Mutations in an antibody Fv against a bacterial response regulator transcription factor

The target was a bacterial response regulator transcription factor, with this sequence: MDSNPVSNPRILVVLEDDSLFAILSYKLERQGFQVSRASDGIQALERMEQQYFELLLIDILIQKLDGFQVMREIQQREQVQEPGAMVVISAREDEDDILSAFRLGCVDYVTIPFSINVLIARLYNALKHVQHSPVRTG

The starting Fv, its heavy (H:) and light (L:) chains each numbered sequentially, was: VH: QVQLQESGPGLVKPSETLSLTCTVSGYSSTSFRGSNWIRQPFGKGLEWMGYIDINGQTKFNPSLKNRVTISRDTSKNQFSLKLSSVTAADTAVYYCARSILDGGIDYWGQGTTVTVSS VL: DIQMTQSPSSLSASVGDRVTITCRASQDIDDYLNWYQQKPGKAPKLLIYYAFFLQSGVPSRFSGSGSGTDYTFTISSLQPEDIATYFCQQSYSSHRTFGGGTKLEIK

Structure prediction before any mutation:
């Protein structure tokens, strides 16, 4: 049977930069996304304990728990609702860092600096890894 | 809080090279999208001269690109401007500045006046 | 190069007036438009970024609007401390360009 397209996908954006978040949230909301924010790694895990997100966009260089630590915790903590797809942004260009992010399950790794419009296109591409809304049980 | 401060000579002779340094305090320049130089002749508009990004890549105003060099020293939280072959038309207030990812310039130095006197 | 045509070049208004400054780009800049205030003898200060967003600490009487090639900066109720020159700046291209400025005076 078919999978229904995700309507109004929920995205968690884990960024410390207020201006980048403001612009990205504005553009994403106009395209139908439900945007939530976390400004550090602990907040990111708290959000994912409270709600499922089709997409996680996460900066590696964030406070409290870095993006690698957050991605590892997603795999280890049962109370965390694993996102449908994860996209990483980072100033770190080393092959080892990129490969580590992919081993942790990200579907894309976007280096800083980047075009905001290109990032949005990559988020749409990442959304293709997410087939359905979760099925209600009970 | 981020602060930027220009330093360098205020007087430069025609045909010589103008050289300025910007010292950044508060946050490391590696957290910014671009480190910029902008200039303003007295009573006139603003002219963007160029930037250097966190990866060391530069972009320059095409009208200046043969004369302008921007470099950085991340260990000292500094970036620098060199403008070669100056003339009286290069007399201006020079600002170092930091931009956000979308190119808005959210932190400016106080500016330093450079006079090119023949 | 993307040319930014800013108008008016100067204007005079009374305290409490609504003030409007316009900026026209030579091509579509996809809302990558920033507004700055520069007081005499001081560096510019970012007021509005990405056409619409108020920079932290900037009073809510300042606002921006527009799209495509045409952008507008508004002061809803002019205050004495708003005497300054105002600049628009596009950041769509890597070669950033500024408008010519608008000198605002109080009657």

All structures and binding outcomes here were estimated by computation, and none was measured.

Trial 1. Swapped into the starting design, our first incumbent, H:R33F + H:N55M was predicted to impair binding severely, and no reliable pose emerged. H:Arg33 had made no steady contact, but H:Asn55, in CDR-H2, had hydrogen-bonded to the target's Glu93 and Ile112 backbone. (Residues without a prefix are the target's.) Methionine cannot replace those amide bonds, which may explain the loss.

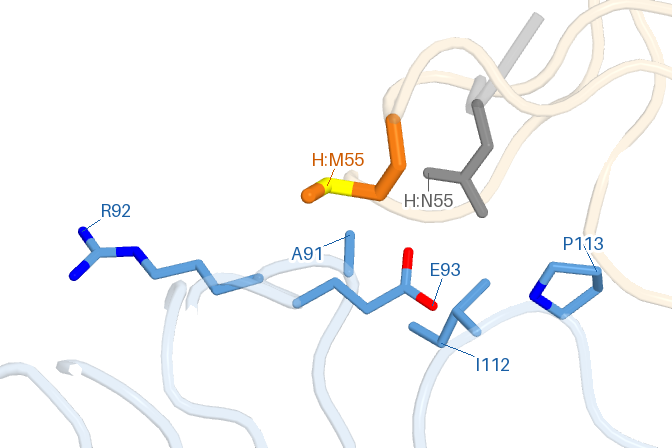
H:N55M near target Ala91, Glu93 and Ile112, with the old side chain gray, the new one orange and target residues blue. Only one of the repeated predictions is pictured each time, with dashes for its possible hydrogen bonds; the text follows the consensus of the predictions, so the two can differ.

Trial 2. In the L:Y32F + L:Y49R variant, predicted recognition was far poorer than in the incumbent, again without a dependable pose. L:Tyr32, in CDR-L1, had only grazed the target, whereas the framework residue L:Tyr49 had rested on helical Ser19 and Ile23. A charged arginine probably suited that partly hydrophobic surface badly.

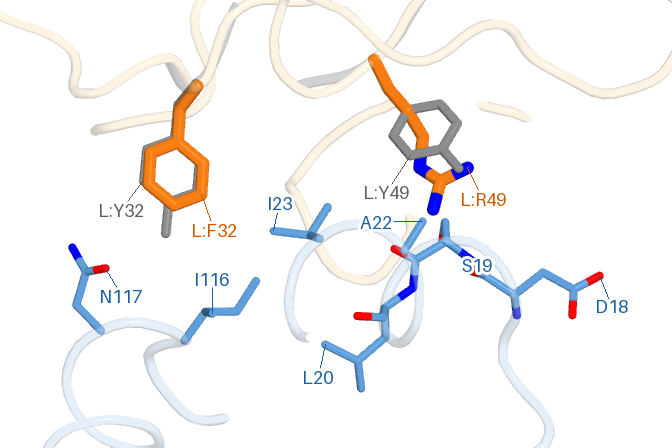
L:Y32F + L:Y49R laid onto the earlier pose, near target Ser19, Ile23, Ile116 and Asn117.

Trial 3. The L:Y32M + L:Y50E variant was predicted to bind far worse and could not be placed with confidence. L:Tyr50, in CDR-L2, had lain against Ile23, Tyr26 and Lys27 and hydrogen-bonded to that lysine. Glutamate might pair with a lysine, but it could hardly replace the ring's broad packing.

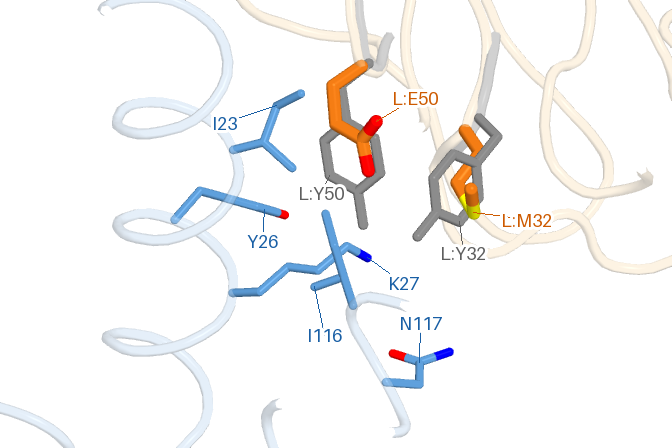
L:Y32M + L:Y50E near target Ile23, Tyr26, Lys27 and Asn117.

Trial 4. The H:F32L + H:D53E variant engaged the target more strongly in the model and became the incumbent. In CDR-H1, H:Phe32 had held no steady contact, while leucine settled against Asp17, Leu20 and Ile112. H:Glu53 touched Pro113 as the aspartate had, and H:Ile54 left Ala91. The leucine's new packing seemed the likelier benefit, though neither mutation was tested alone.

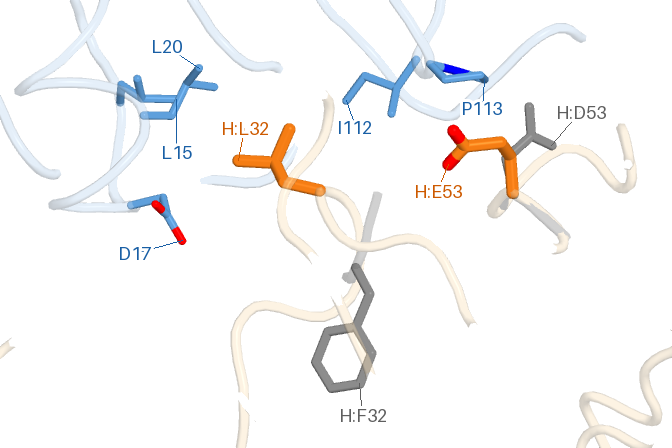
H:F32L + H:D53E, the old binder laid onto the new pose, near target Asp17, Leu20, Ile112 and Pro113.

Trial 5. For H:S29V + H:I100V, the computed verdict was detrimental. H:Ile100, in CDR-H3, had packed against Ser19 and Leu20, but the shorter valine only brushed Ser19. Position H:29 lost a faint touch on Glu16. Thinner packing may have mattered, but either valine could have been responsible.

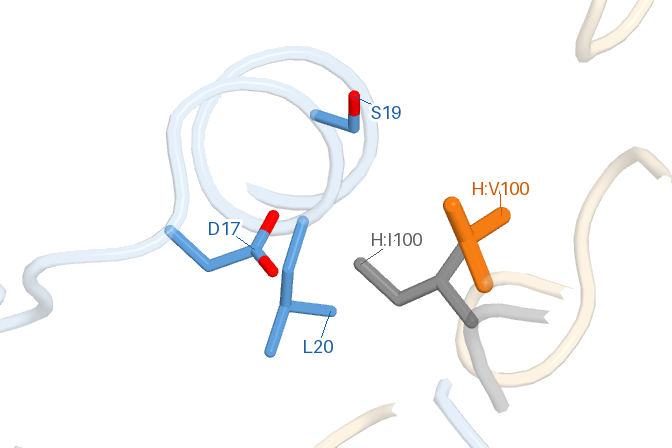
H:I100V near target Asp17, Ser19 and Leu20.

Trial 6. With H:S31M + H:D102W, the interaction was expected to be essentially unaffected, so the incumbent stayed. Position H:31 remained marginal. Tryptophan traded H:Asp102's hydrogen bond to the Ile116 backbone for one to the Phe114 backbone, and covered Leu20, Ile23, Phe114 and Ile116. However, H:Ile100 lost Leu20, and L:Asp30 and L:Tyr32 lost their bonds to Asn117, perhaps cancelling the gain.

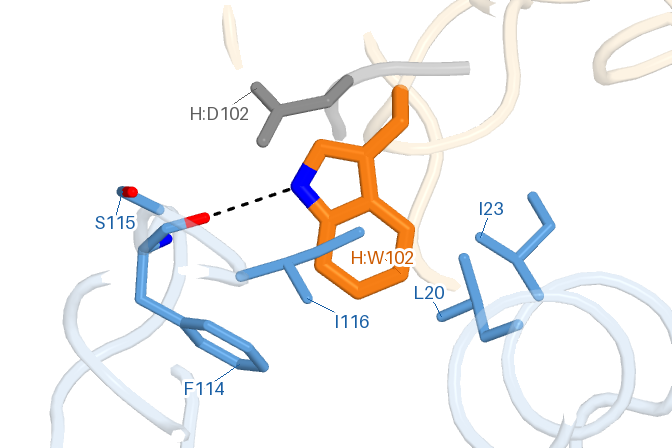
H:D102W near target Leu20, Ile23, Phe114 and Ile116.

Trial 7. Introducing H:L32F + L:F53T sharply impaired predicted binding. The restored phenylalanine kept the leucine's partners and also reached Leu15, Asp59, Ile89 and Phe114. Meanwhile L:Phe53 had covered Ala22 and Tyr26, and threonine scarcely reached Ala22. Losing that ring may have been costly, or H:Phe32 may have fitted poorly despite its many neighbours.

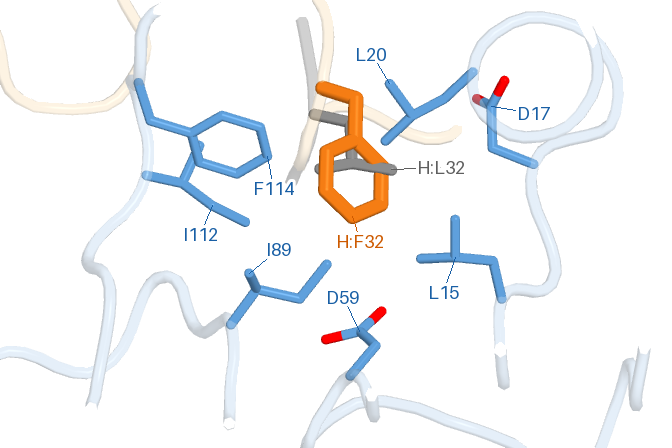
H:L32F near target Leu15, Asp17, Leu20, Asp59, Ile89, Ile112 and Phe114.

Trial 8. In the H:N55F + L:Y32D variant, modelled recognition was much poorer, with no credible pose. In the incumbent, H:Asn55 bonded to Glu93 and touched Pro113, while L:Tyr32 packed against Ile116 and Asn117 and bonded to the latter. As in trial 1, a nonpolar residue at H:55 could not supply the bond to Glu93, though the lost tyrosine was also a suspect.

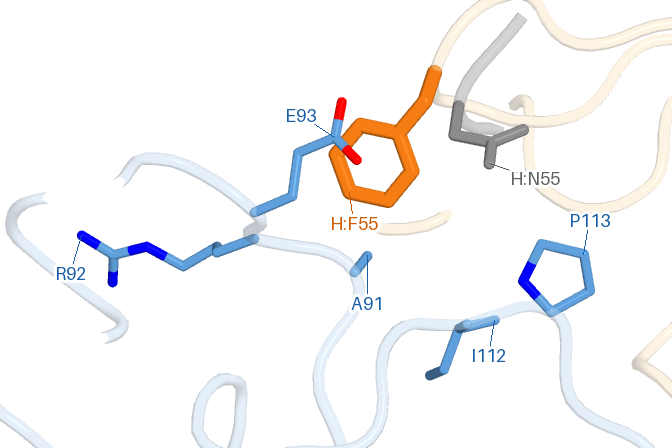
H:N55F near target Glu93, Ile112 and Pro113.

Trial 9. The H:I100Y + L:F53E variant was predicted to bind far worse and found no convincing pose. Tyrosine may have been too bulky for the isoleucine's place on Ser19 and Leu20. Glutamate, like threonine before it, removed the ring that had covered Ala22 and Tyr26.

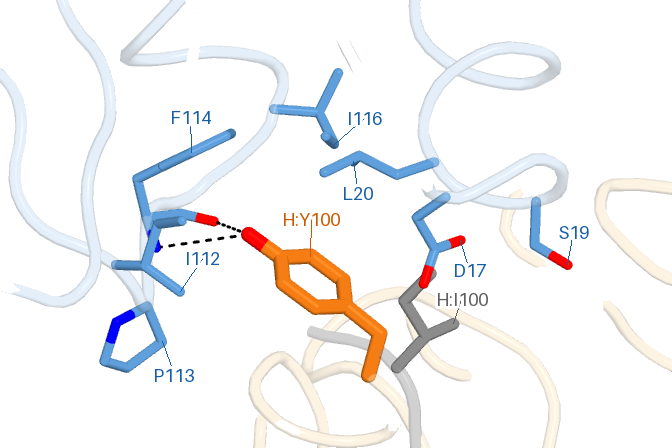
H:I100Y near target Asp17, Ser19, Leu20 and Phe114.

Trial 10. In the model, L:Y32D + L:Y92L engaged the target about as strongly as the incumbent, which was retained. Aspartate gave up L:Tyr32's contacts with Ile116 and Asn117, position L:92 in CDR-L3 lost its slight touch on Asn117, and H:Ile54 regained Ala91. L:Tyr32 thus looked dispensable, pointing suspicion at the accompanying mutations in trials 2, 3 and 8.

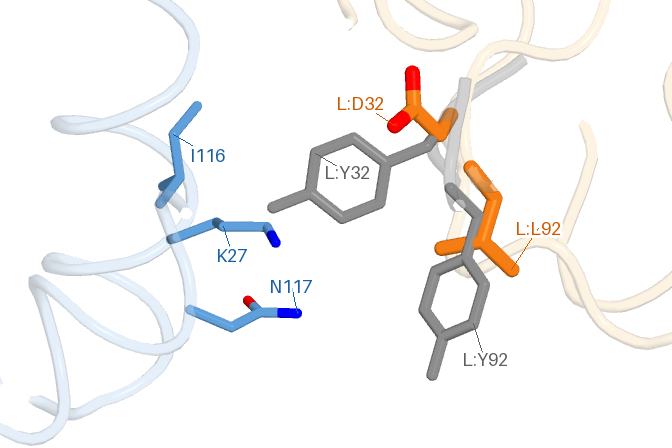
L:Y32D + L:Y92L near target Lys27, Ile116 and Asn117.

Trial 11. The computed verdict on H:L101G + L:D31S was inconsequential, and neither was kept. H:Leu101 had covered Leu20, Pro113 and Phe114, whereas glycine only skimmed the last two. Position L:31 had no steady contact either way. H:Leu32 lost Leu20, but H:Tyr51 gained Phe114, H:Glu53 shifted there from Pro113, and H:Ile54 reached Ala91, so CDR-H2 may have compensated.

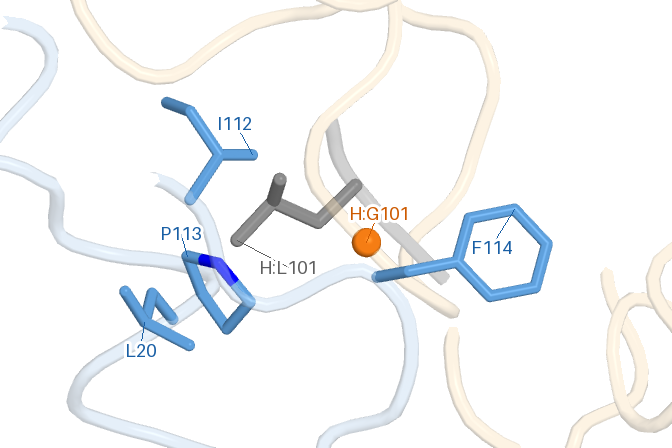
H:L101G near target Leu20, Pro113 and Phe114.

Trial 12. Placed in the incumbent, H:L32V + L:Y50R was predicted to impair binding greatly, leaving no trustworthy pose. Valine shortened the side chain that had reached Asp17, Leu20 and Ile112. Arginine removed the ring lying on Ile23 and Tyr26 and would have brought positive charge near Lys27. Both charges had now fared badly at L:50, suggesting that the ring itself mattered.

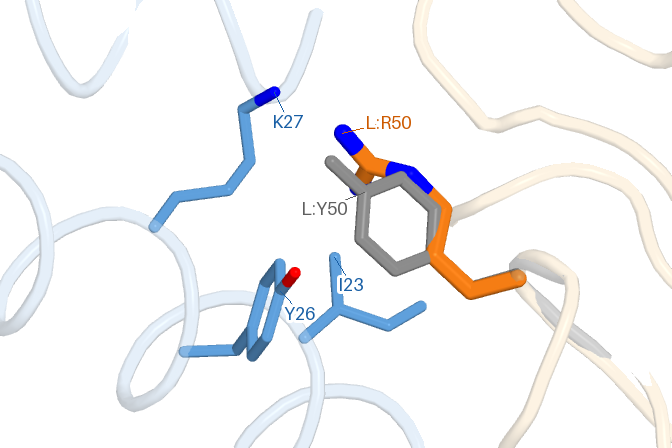
L:Y50R laid onto the earlier pose, near target Ile23, Tyr26 and Lys27.

Trial 13. In the H:S29G + H:I100L variant, predicted recognition roughly equalled that of the incumbent, which stayed. Leucine, the same size as isoleucine, preserved the packing on Ser19 and Leu20. Glycine gave up only the faint contact with Glu16.

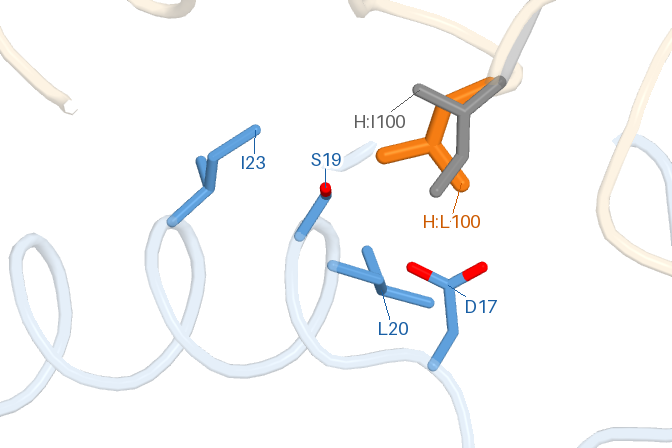
H:I100L near target Asp17, Ser19 and Leu20.

Trial 14. The H:I100V + H:D102Q variant was predicted to bind better and became the incumbent. This time valine packed against Asp17 and Leu20, while H:Leu32 lost Leu20. Glutamine kept the hydrogen bond to the Ile116 backbone without the aspartate's charge, which may suit such hydrophobic surroundings. The contacts did not clearly explain the gain, but H:Val100 evidently depended on context.

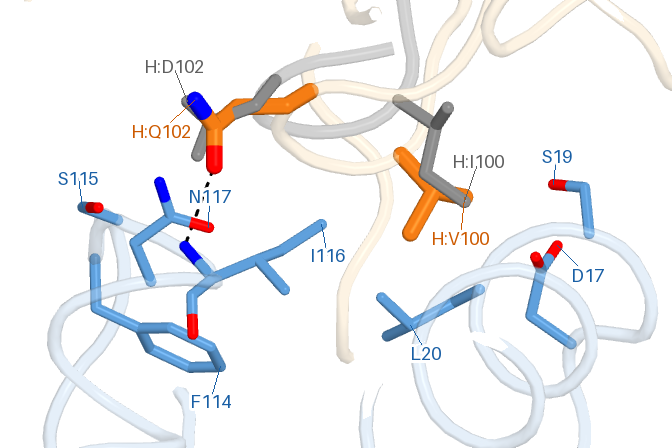
H:I100V + H:D102Q near target Asp17, Ser19, Leu20 and Ile116.

Trial 15. In the model, H:E53Y + H:G103V engaged the target more strongly than the incumbent and replaced it. Tyrosine lay against Ile112 and Pro113 as glutamate had, now offering these nonpolar residues an uncharged ring. H:Gly103 had just grazed Ile23, whereas valine packed against Ser19 and Leu20. H:Tyr51 also gained Pro113, and L:Tyr49 formed a hydrogen bond to Ser19. Either mutation, or both, could have helped.

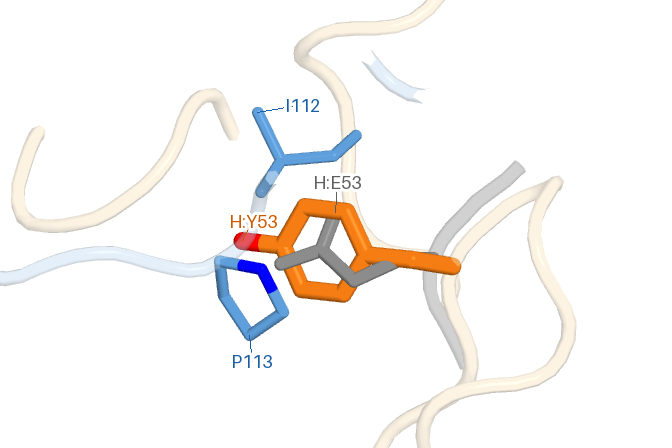
H:E53Y near target Ile112 and Pro113.

That variant was the best overall, with a confidently modelled interface and far better predicted binding than the start. It carried H:F32L + H:D53Y + H:I100V + H:D102Q + H:G103V, with the light chain unchanged: VH: QVQLQESGPGLVKPSETLSLTCTVSGYSSTSLRGSNWIRQPFGKGLEWMGYIYINGQTKFNPSLKNRVTISRDTSKNQFSLKLSSVTAADTAVYYCARSVLQVGIDYWGQGTTVTVSS VL: DIQMTQSPSSLSASVGDRVTITCRASQDIDDYLNWYQQKPGKAPKLLIYYAFFLQSGVPSRFSGSGSGTDYTFTISSLQPEDIATYFCQQSYSSHRTFGGGTKLEIK

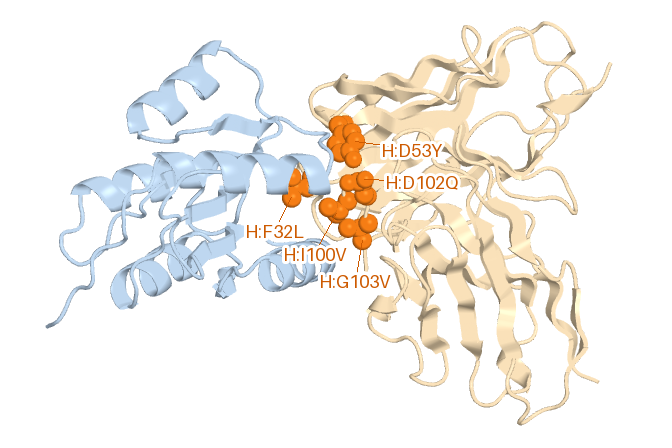
The final complex, with the target pale blue, the binder pale orange and side chains that differ from the start as orange spheres.

So what does this target want? Since the mutations came in pairs, the answer is inferred. Along the helix from Ser19 to Lys27, the predictions favor aromatic rings at L:49, L:50 and L:53, accompanied in the final model by L:Phe52 on Tyr26 and an L:Asp30 salt bridge to Lys27. Around Leu20 they favor modest aliphatic side chains, namely valines at H:100 and H:103, along with leucine at H:32, which ended up against Ile89, and an H:Arg33 salt bridge to Asp17. For the loop at Ile112 and Pro113 they favor tyrosine at H:53, with asparagine at H:55 bonding to Glu93 and nearby backbone, and glutamine at H:102 bonding to the Ile116 backbone.

L:32, L:92 and H:101 appeared more forgiving. The predictions argue against charged or small replacements for the rings at L:49, L:50 and L:53, against nonpolar residues at H:55, and, less certainly, against aromatic bulk at H:32 or H:100.